Engineer: The target is a NIPSNAP family protein from Acinetobacter: MIYQLRIYTLKSKEAAQTYLKIWEKHVESLSKFNIKTHAVYLDQATECQVIALVSYEDRSDPNEVTKQYMNSSEFHKDMKGFDFSNFINVEEKILIESSFKLSN

The starting binder is a nanobody: QVQLVESGGGLVRTGGSLRLSCAASGSDLSNLIFKWYRQAPGLQREWIATIAPDGRTDYASSVEGRFTGSRENEETVYLYLNNLEPEDTAVYYCEVLDFARGRQYWGQGTQVTVSS

Folding the sequences together gives this model.
């Protein structure tokens, strides 16, 4: 699995909560593109950042798979009615998994 | 990576108009969110417009009705500045949010000067 942290900064708490609710749809629609969602959070300090941990199939190109998803009808259906001016920033980090094992 | 170049700034008289452009270059330029900001001397950078991937636009109240954003294609947007006033004098910046890469990019800025 190739793991990625995605961080979306929204202009308001209301925008962030709306986008967090959209992520309920993204969990399902992403899975159709072999992108697994492991967790979605709202930052506690500002409540203006939506933070998601996702993973991709081994040997996939995360950039190419994400672009295919974002050009899809599934993505556009999920985002229908959402004002893109709400986004202040977007960040991502591809992650190297540690060698130690975490408990279930 | 994405590189941005703004252009179209200059000196105009009060009531005049300008067209600013922001051109992105680099690999895969789909699904970019273009944003326009301005920074007057001694002030903080102010968001003024957003142009979504589908061409939908949104504006700050300070410029709504006078400024119009449009998307020519996936790599180029315009900002039409109408009925300019001296208070619109600033460096105008283009920003791009690249959702696929999870990154943002900034242009160098273009100077707009409005004389009375």
């Amino acid at each position: 699995m190739i793991y990625q942290l995605r961080i979306y900064t929204l202009k308001s708490k209301e925008a962030a909560q709306t986008y967090l609710k959209i992520w309920e749809k993204h969990v399902e629609s992403l899975s159709k593109f072999n992108i697994k969602t492991h967790a979605v959070y709202l930052d506690q300090a500002t409540e203006c950042q939506v933070i998601a941990l996702v993973s991709y199939e081994d040997r996939s190109d995360p950039n190419e798979v994400t672009k295919q998803y974002m050009n899809s009808s599934e993505f556009h259906k999920d985002m229908k009615g959402f004002d893109f001016s709400n986004f202040i920033n977007v960040e991502e980090k591809i992650l190297i998994e540690s060698s130690f094992k975490l408990s279930n | 990576q994405v590189q941005l170049v703004e252009s179209g700034g200059g000196l105009v008289r009060t009531g005049g108009s300008l067209r600013l452009s922001c051109a992105a270059s680099g690999s895969d330029l789909s699904n970019l969110i273009f944003k326009w900001y301005r920074q007057a001397p001694g002030l903080q950078r102010e968001w003024i417009a957003t142009i979504a991937p589908d061409g939908r636009t949104d504006y700050a109240s300070s410029v709504e009705g006078r400024f119009t954003g449009s998307r020519e294609n996936e790599e180029t947007v315009y900002l039409y500045l109408n009925n300019l006033e001296p208070e619109d004098t600033a460096v105008y910046y283009c920003e791009v949010l690249d959702f696929a890469r999870g990154r943002q990019y900034w242009g160098q800025g273009t100077q707009v000067t409005v004389s009375s």

Analyst: All structures and binding effects discussed here are computed predictions rather than measurements.

Engineer: With the starting nanobody as the reference, numbered sequentially, how would A52V change the interaction with the target?

Analyst: It likely wouldn't change it. In CDR2, valine rests against target Phe84 as alanine does, while the binder's Pro53 loses contact with that ring. The extra bulk brings no predicted gain, so the reference stays.

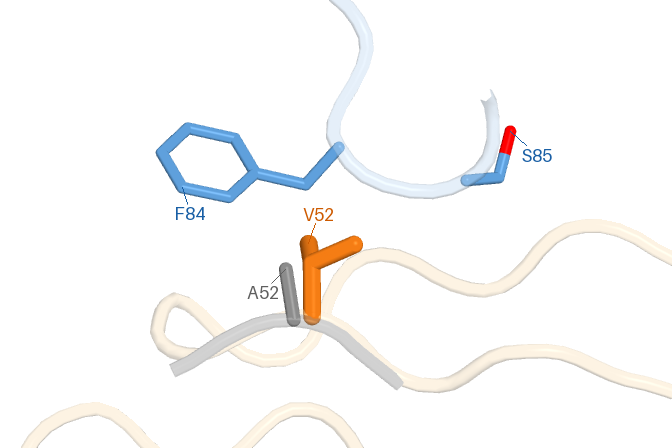
A52V beside target Phe84 and Ser85, with the old side chain gray, the new one orange and target residues blue. Dashes in these pictures mark polar contacts in a single prediction; the text goes by what most predictions agree on, which may be fewer bonds.

Engineer: True or false: G102N with R103S would outperform the reference.

Analyst: False, it is predicted to underperform badly. In the reference's CDR3, Gly102 forms a backbone-to-backbone hydrogen bond with target Glu92, and Arg103 only grazes the target. The variant has no reliable binding pose, and neither mutation can be blamed alone.

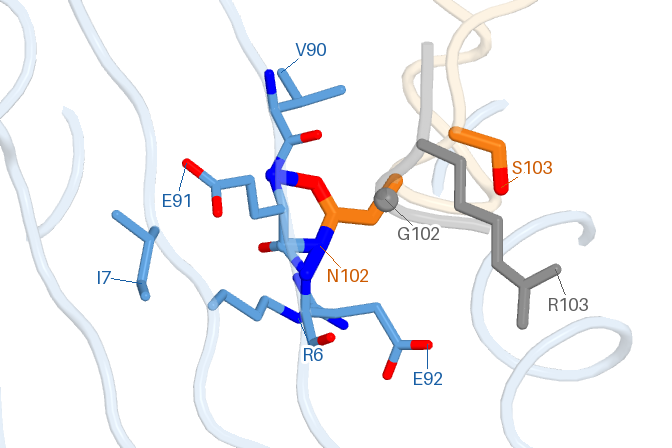
G102N and R103S near target Arg6, Val90, Glu91 and Glu92.

Engineer: Is L97Q with D98E harmful or helpful?

Analyst: Very harmful, by prediction. The binder's Leu97 lies against target Phe87, Ile88 and Asn89, while its CDR3 neighbour Asp98 brushes target Val90. The variant can't be placed with confidence. Polar glutamine may suit that largely greasy patch poorly, though D98E could contribute.

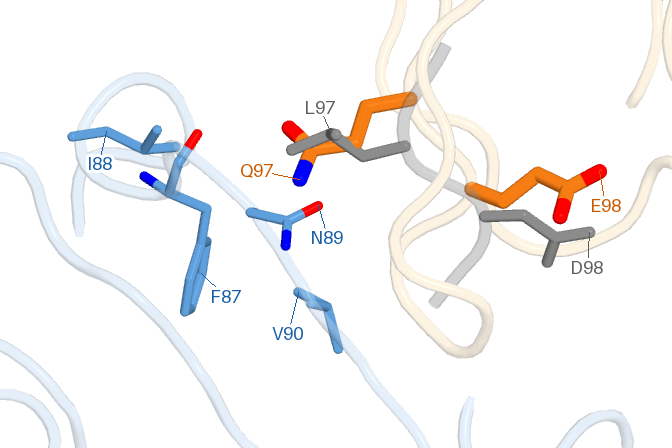
L97Q and D98E with target residues Phe87 through Val90.

Engineer: Pick the word for binding with I33A and A100R: stronger or weaker?

Analyst: Much weaker, as modelled, with no dependable pose. Ile33 in CDR1 sits against target Phe84 and Phe87, and alanine would remove much of that hydrophobic cover. Arginine also brings bulk and positive charge where the binder's Ala100 skims target Arg6. Either could matter.

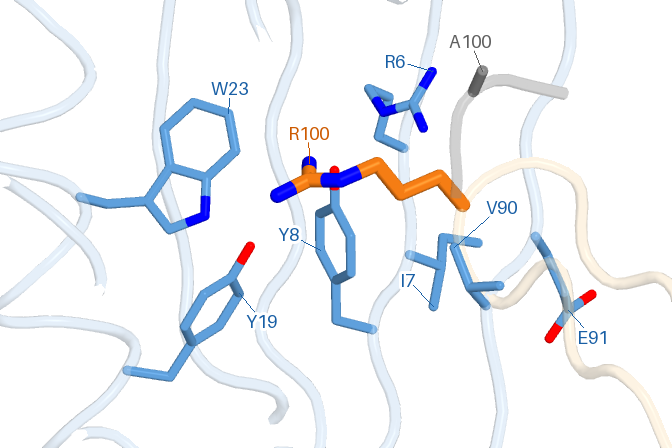
A100R laid onto the earlier design's pose, near target Arg6, Tyr8 and Val90.

Engineer: What's the verdict on T50A with L97F?

Analyst: Unfavourable, with far weaker predicted binding and no clear pose. The binder's Thr50 contacts target Ser85, and alanine shortens it. Phenylalanine keeps position 97 hydrophobic, but its ring may fit target Phe87, Ile88 and Asn89 less well than leucine.

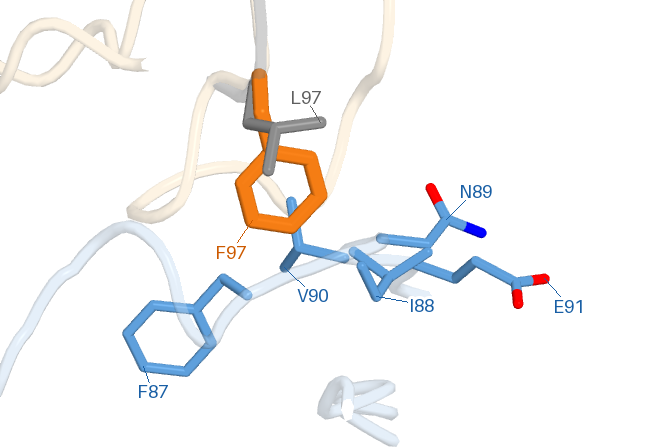
L97F laid onto the earlier design's pose, beside target Phe87, Ile88 and Asn89.

Engineer: How would E95V with R101W change the interaction?

Analyst: It is expected to weaken it. Tryptophan removes a positive charge near target Lys67 and leans on that lysine and target Asn63. Binder position 95 loses a faint touch with target Ile88, which the binder's Lys35 now contacts. These mostly appealing changes don't explain the decline.

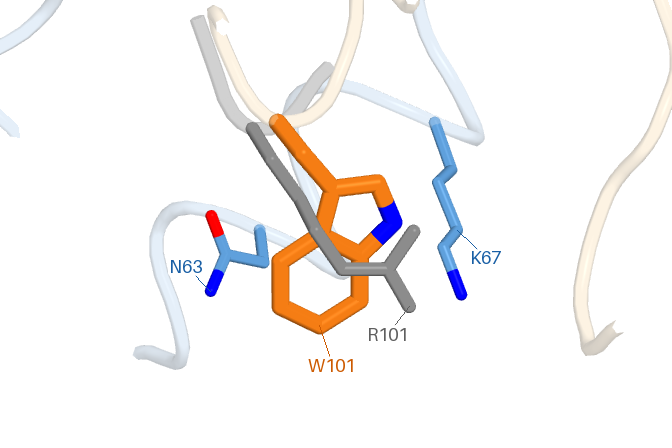
R101W beside target Asn63 and Lys67.

Engineer: True or false: R56E would outperform the reference.

Analyst: False, the two are predicted to tie. Arg56 in CDR2 only skims target Gly81 and Phe82, and glutamate makes no lasting contact. The position seems peripheral enough to tolerate charge reversal. The starting design remains the reference.

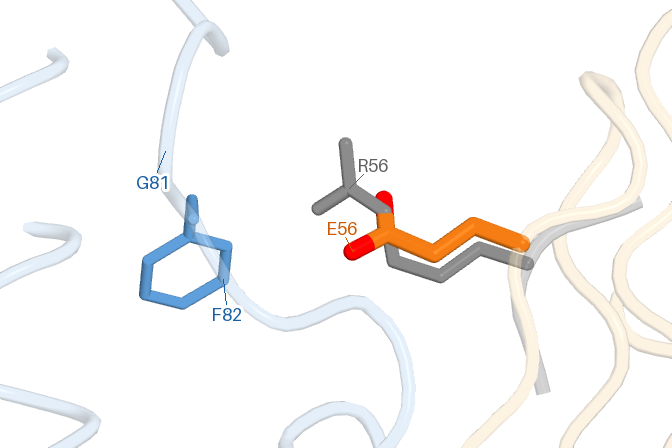
R56E near target Gly81 and Phe82.

Engineer: Is G102A with Q104F harmful or helpful?

Analyst: Harmful, the predictions suggest. The binder's Gly102 bonds to the backbone of target Glu92, and its Gln104 lightly touches target Ile88 through Val90. The variant's pose is uncertain, and this round can't separate the mutations.

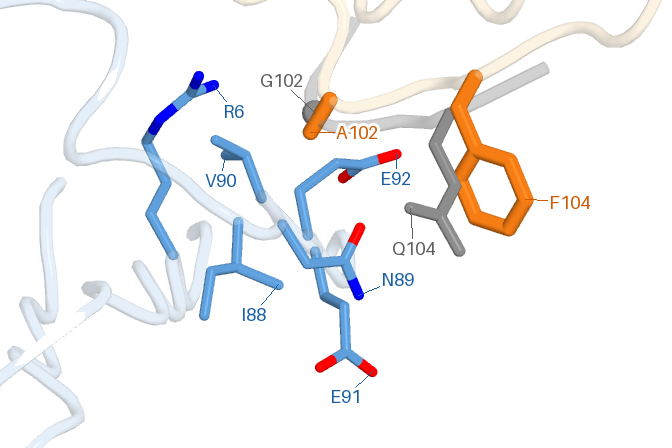
G102A and Q104F with target Arg6 and Ile88 through Glu92.

Engineer: Stronger or weaker with T50Y and A100E?

Analyst: Weaker, as computed. Tyrosine keeps target Ser85 and adds Phe84, while glutamate reaches target Lys67. However, binder Pro53 loses target Phe84, and binder Leu97 loses target Asn89. The new contacts may come at the expense of the existing fit.

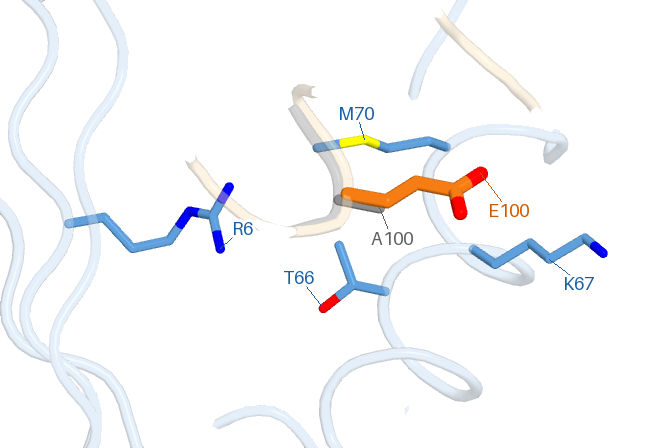
A100E among target Arg6, Thr66, Lys67 and Met70.

Engineer: What's the verdict on L97T with R103P?

Analyst: Unfavourable: predicted binding drops sharply, and no pose is trustworthy. Threonine offers target Phe87 and Ile88 less hydrophobic surface than leucine. The binder's Arg103 hardly meets the target, but proline there could distort CDR3.

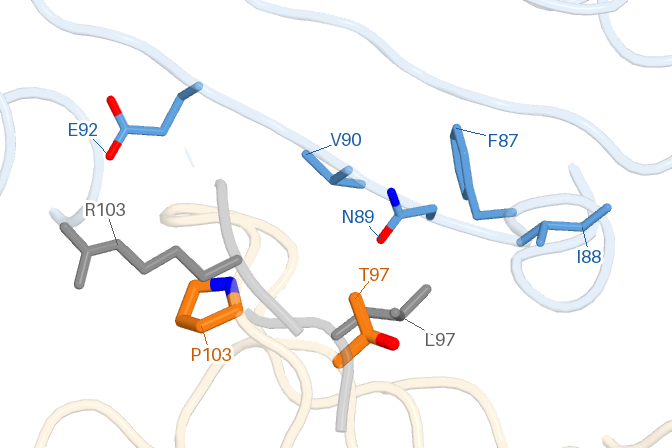
L97T and R103P near target Phe87, Ile88, Val90 and Glu92.

Engineer: How would D28H with I33P change the interaction?

Analyst: It would greatly weaken it, by prediction, leaving the pose unresolved. Histidine removes the charge behind binder Asp28's salt bridge to target Lys67. Proline replaces the isoleucine covering target Phe84 and Phe87, and may also bend CDR1.

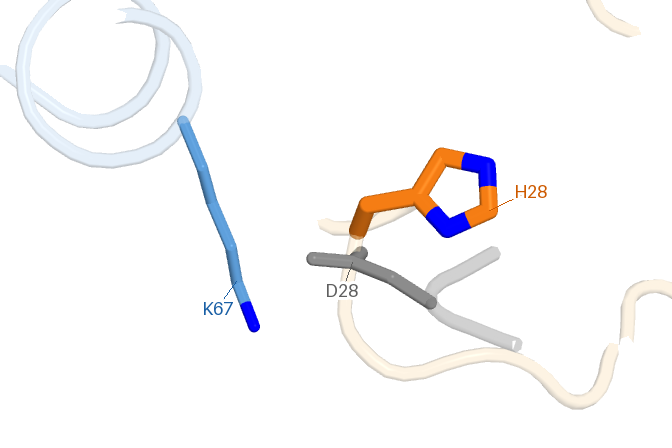
D28H beside target Lys67.

Engineer: True or false: D98Y would outperform the reference.

Analyst: False, it is expected to fall far short, with no convincing pose. The binder's Asp98 only grazes target Val90, so contacts don't explain this. Perhaps aspartate helps shape CDR3.

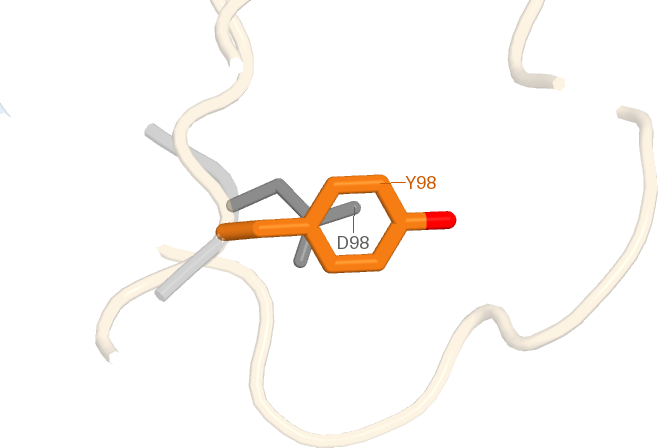
D98Y, with no target residue close enough to be drawn.

Engineer: Is G102D harmful or helpful?

Analyst: Very harmful, as modelled. Glycine pairs with the backbone of target Glu92, whereas the variant has no reliable placement. A negative charge beside target Glu91 and Glu92 is plausibly repelled.

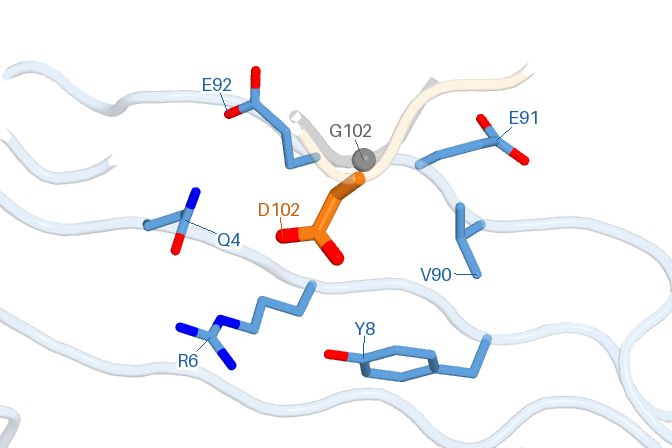
G102D near target Arg6, Val90, Glu91 and Glu92.

Engineer: Pick the word for F99A: stronger or weaker?

Analyst: Far weaker, in the prediction. Phe99 in CDR3 nestles among target Tyr8, Met70, Phe87 and Val90, its backbone hydrogen-bonded to target Arg6. Alanine yields no clear pose, probably because a methyl group can't fill that hydrophobic space.

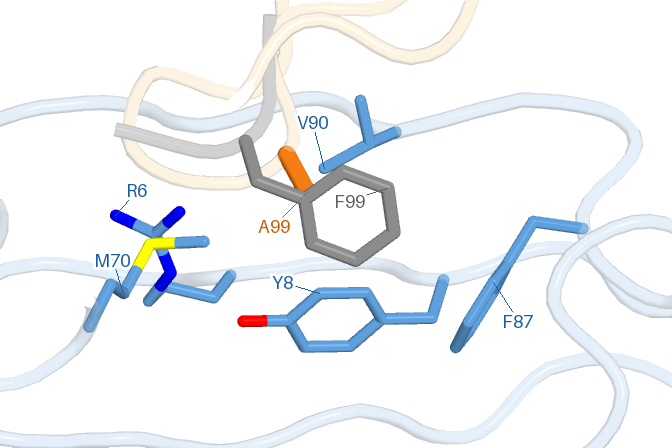
F99A laid onto the earlier design's pose, among target Tyr8, Met70, Phe87 and Val90.

Engineer: What's the verdict on F99L?

Analyst: Favourable: predicted binding improves, and this becomes the reference. Leucine keeps the backbone bond to target Arg6 and the contacts with target Met70, Phe87 and Val90, trading Tyr8 for Phe84. The site apparently needs hydrophobic bulk but not an aromatic ring.

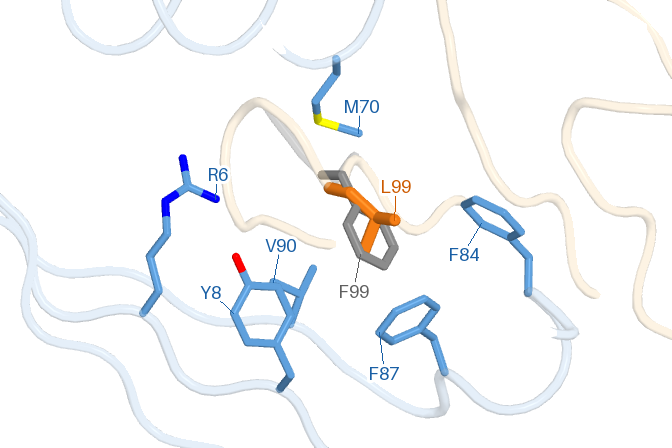
F99L among target Arg6, Tyr8, Met70, Phe84, Phe87 and Val90.

Engineer: How would adding G102E and R103Y change the interaction?

Analyst: It is predicted to weaken it. The new glutamate hydrogen-bonds to target Glu92 but sits near the like charge of target Glu91, and tyrosine loses arginine's light touch on target Val90. Binder Leu97 and Leu99 also lose target Ile88 and Val90, respectively. Repulsion and looser packing may outweigh the added contacts.

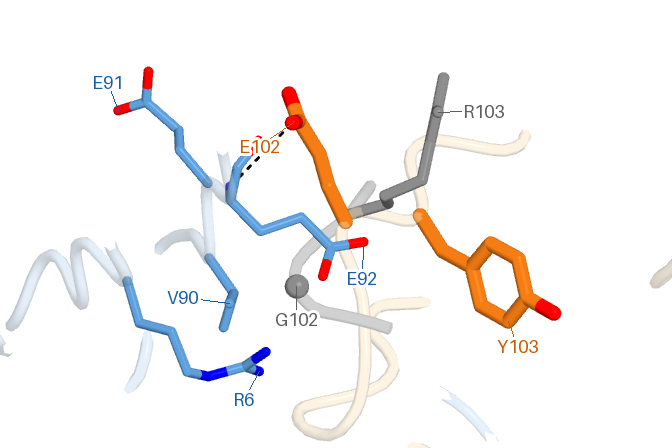
G102E and R103Y near target Arg6, Val90, Glu91 and Glu92.

Engineer: True or false: P53F with G102A would outperform the reference.

Analyst: True, as predicted, and both join F99L in the reference. Phenylalanine keeps proline's contact with target Phe84 and adds Phe75. Alanine lies against target Val90 through Glu92, without glycine's backbone bond. Binder Ser30 and Lys35 gain hydrogen bonds, and binder Asp54 meets target Phe84 as Leu99 leaves it. Neither mutation earns the credit alone, but position 102 evidently needn't be glycine.

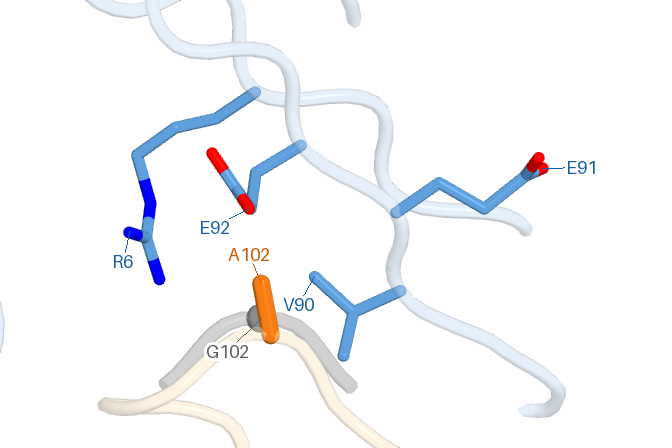
G102A beside target Arg6, Val90, Glu91 and Glu92.

Engineer: Is N31F with A100I harmful or helpful?

Analyst: Helpful, according to the predictions, so both are kept. In CDR1, phenylalanine retains target Met70 and replaces a hydrogen bond to target Asn71 with packing. Isoleucine keeps alanine's backbone bond to target Arg6 and contact with target Lys67, exchanging Thr66 for Asn63. The salt bridge to Lys67 shifts from binder Asp98 to Asp28, and binder Ala102 gains a backbone bond to target Glu92. Larger hydrophobic groups may fill the interface better, though their separate effects are unknown.

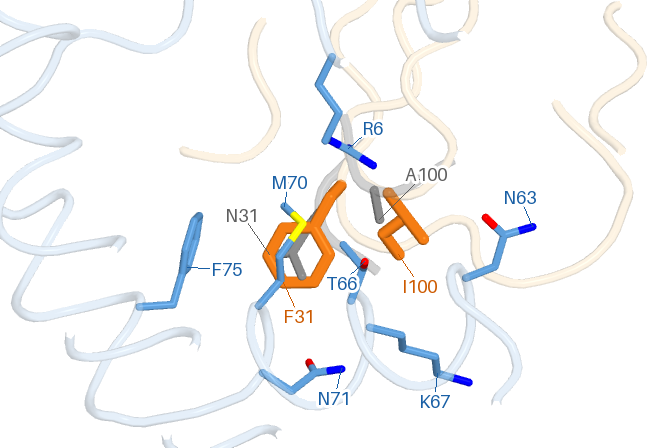
N31F and A100I with target Arg6, Asn63, Lys67, Met70 and Asn71.

Engineer: Which design comes out best overall?

Analyst: The one carrying N31F, P53F, F99L, A100I and G102A. It is predicted to bind far better than the start, with a confidently modelled interface: QVQLVESGGGLVRTGGSLRLSCAASGSDLSFLIFKWYRQAPGLQREWIATIAFDGRTDYASSVEGRFTGSRENEETVYLYLNNLEPEDTAVYYCEVLDLIRARQYWGQGTQVTVSS

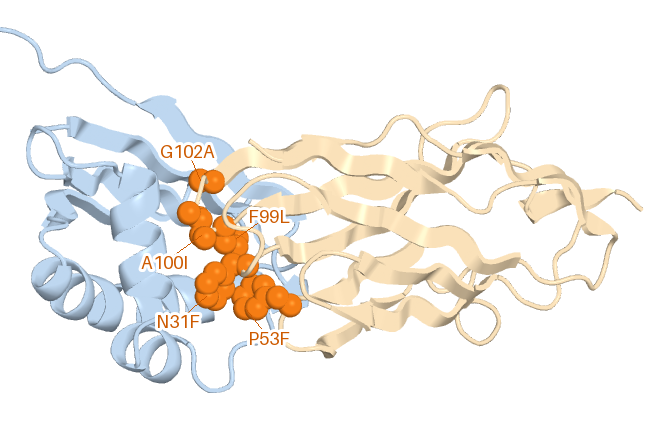
The final complex, with the target pale blue, the binder pale orange and side chains that differ from the start as orange spheres.

Engineer: What does this target want from a binder?

Analyst: The predictions favour hydrophobic cover over target Met70, Phe84 and Phe87, supplied by binder Phe31, Ile33, Phe53, Leu97 and Leu99. Position 99 has the clearest evidence: leucine beats phenylalanine, and alanine falls far behind. Around that core, they favour backbone bonds from binder Leu99 and Ile100 to target Arg6, and a small, uncharged residue at 102 pairing with the backbone of target Glu91 and Glu92. Binder Asp28, Asp58 and Arg103 add salt bridges to target Lys67, Lys11 and Glu92, respectively.

They argue against an acid at binder position 102 or tyrosine at 98. They also favour keeping Ile33 and Leu97, since every replacement fares much worse, though always alongside a second mutation.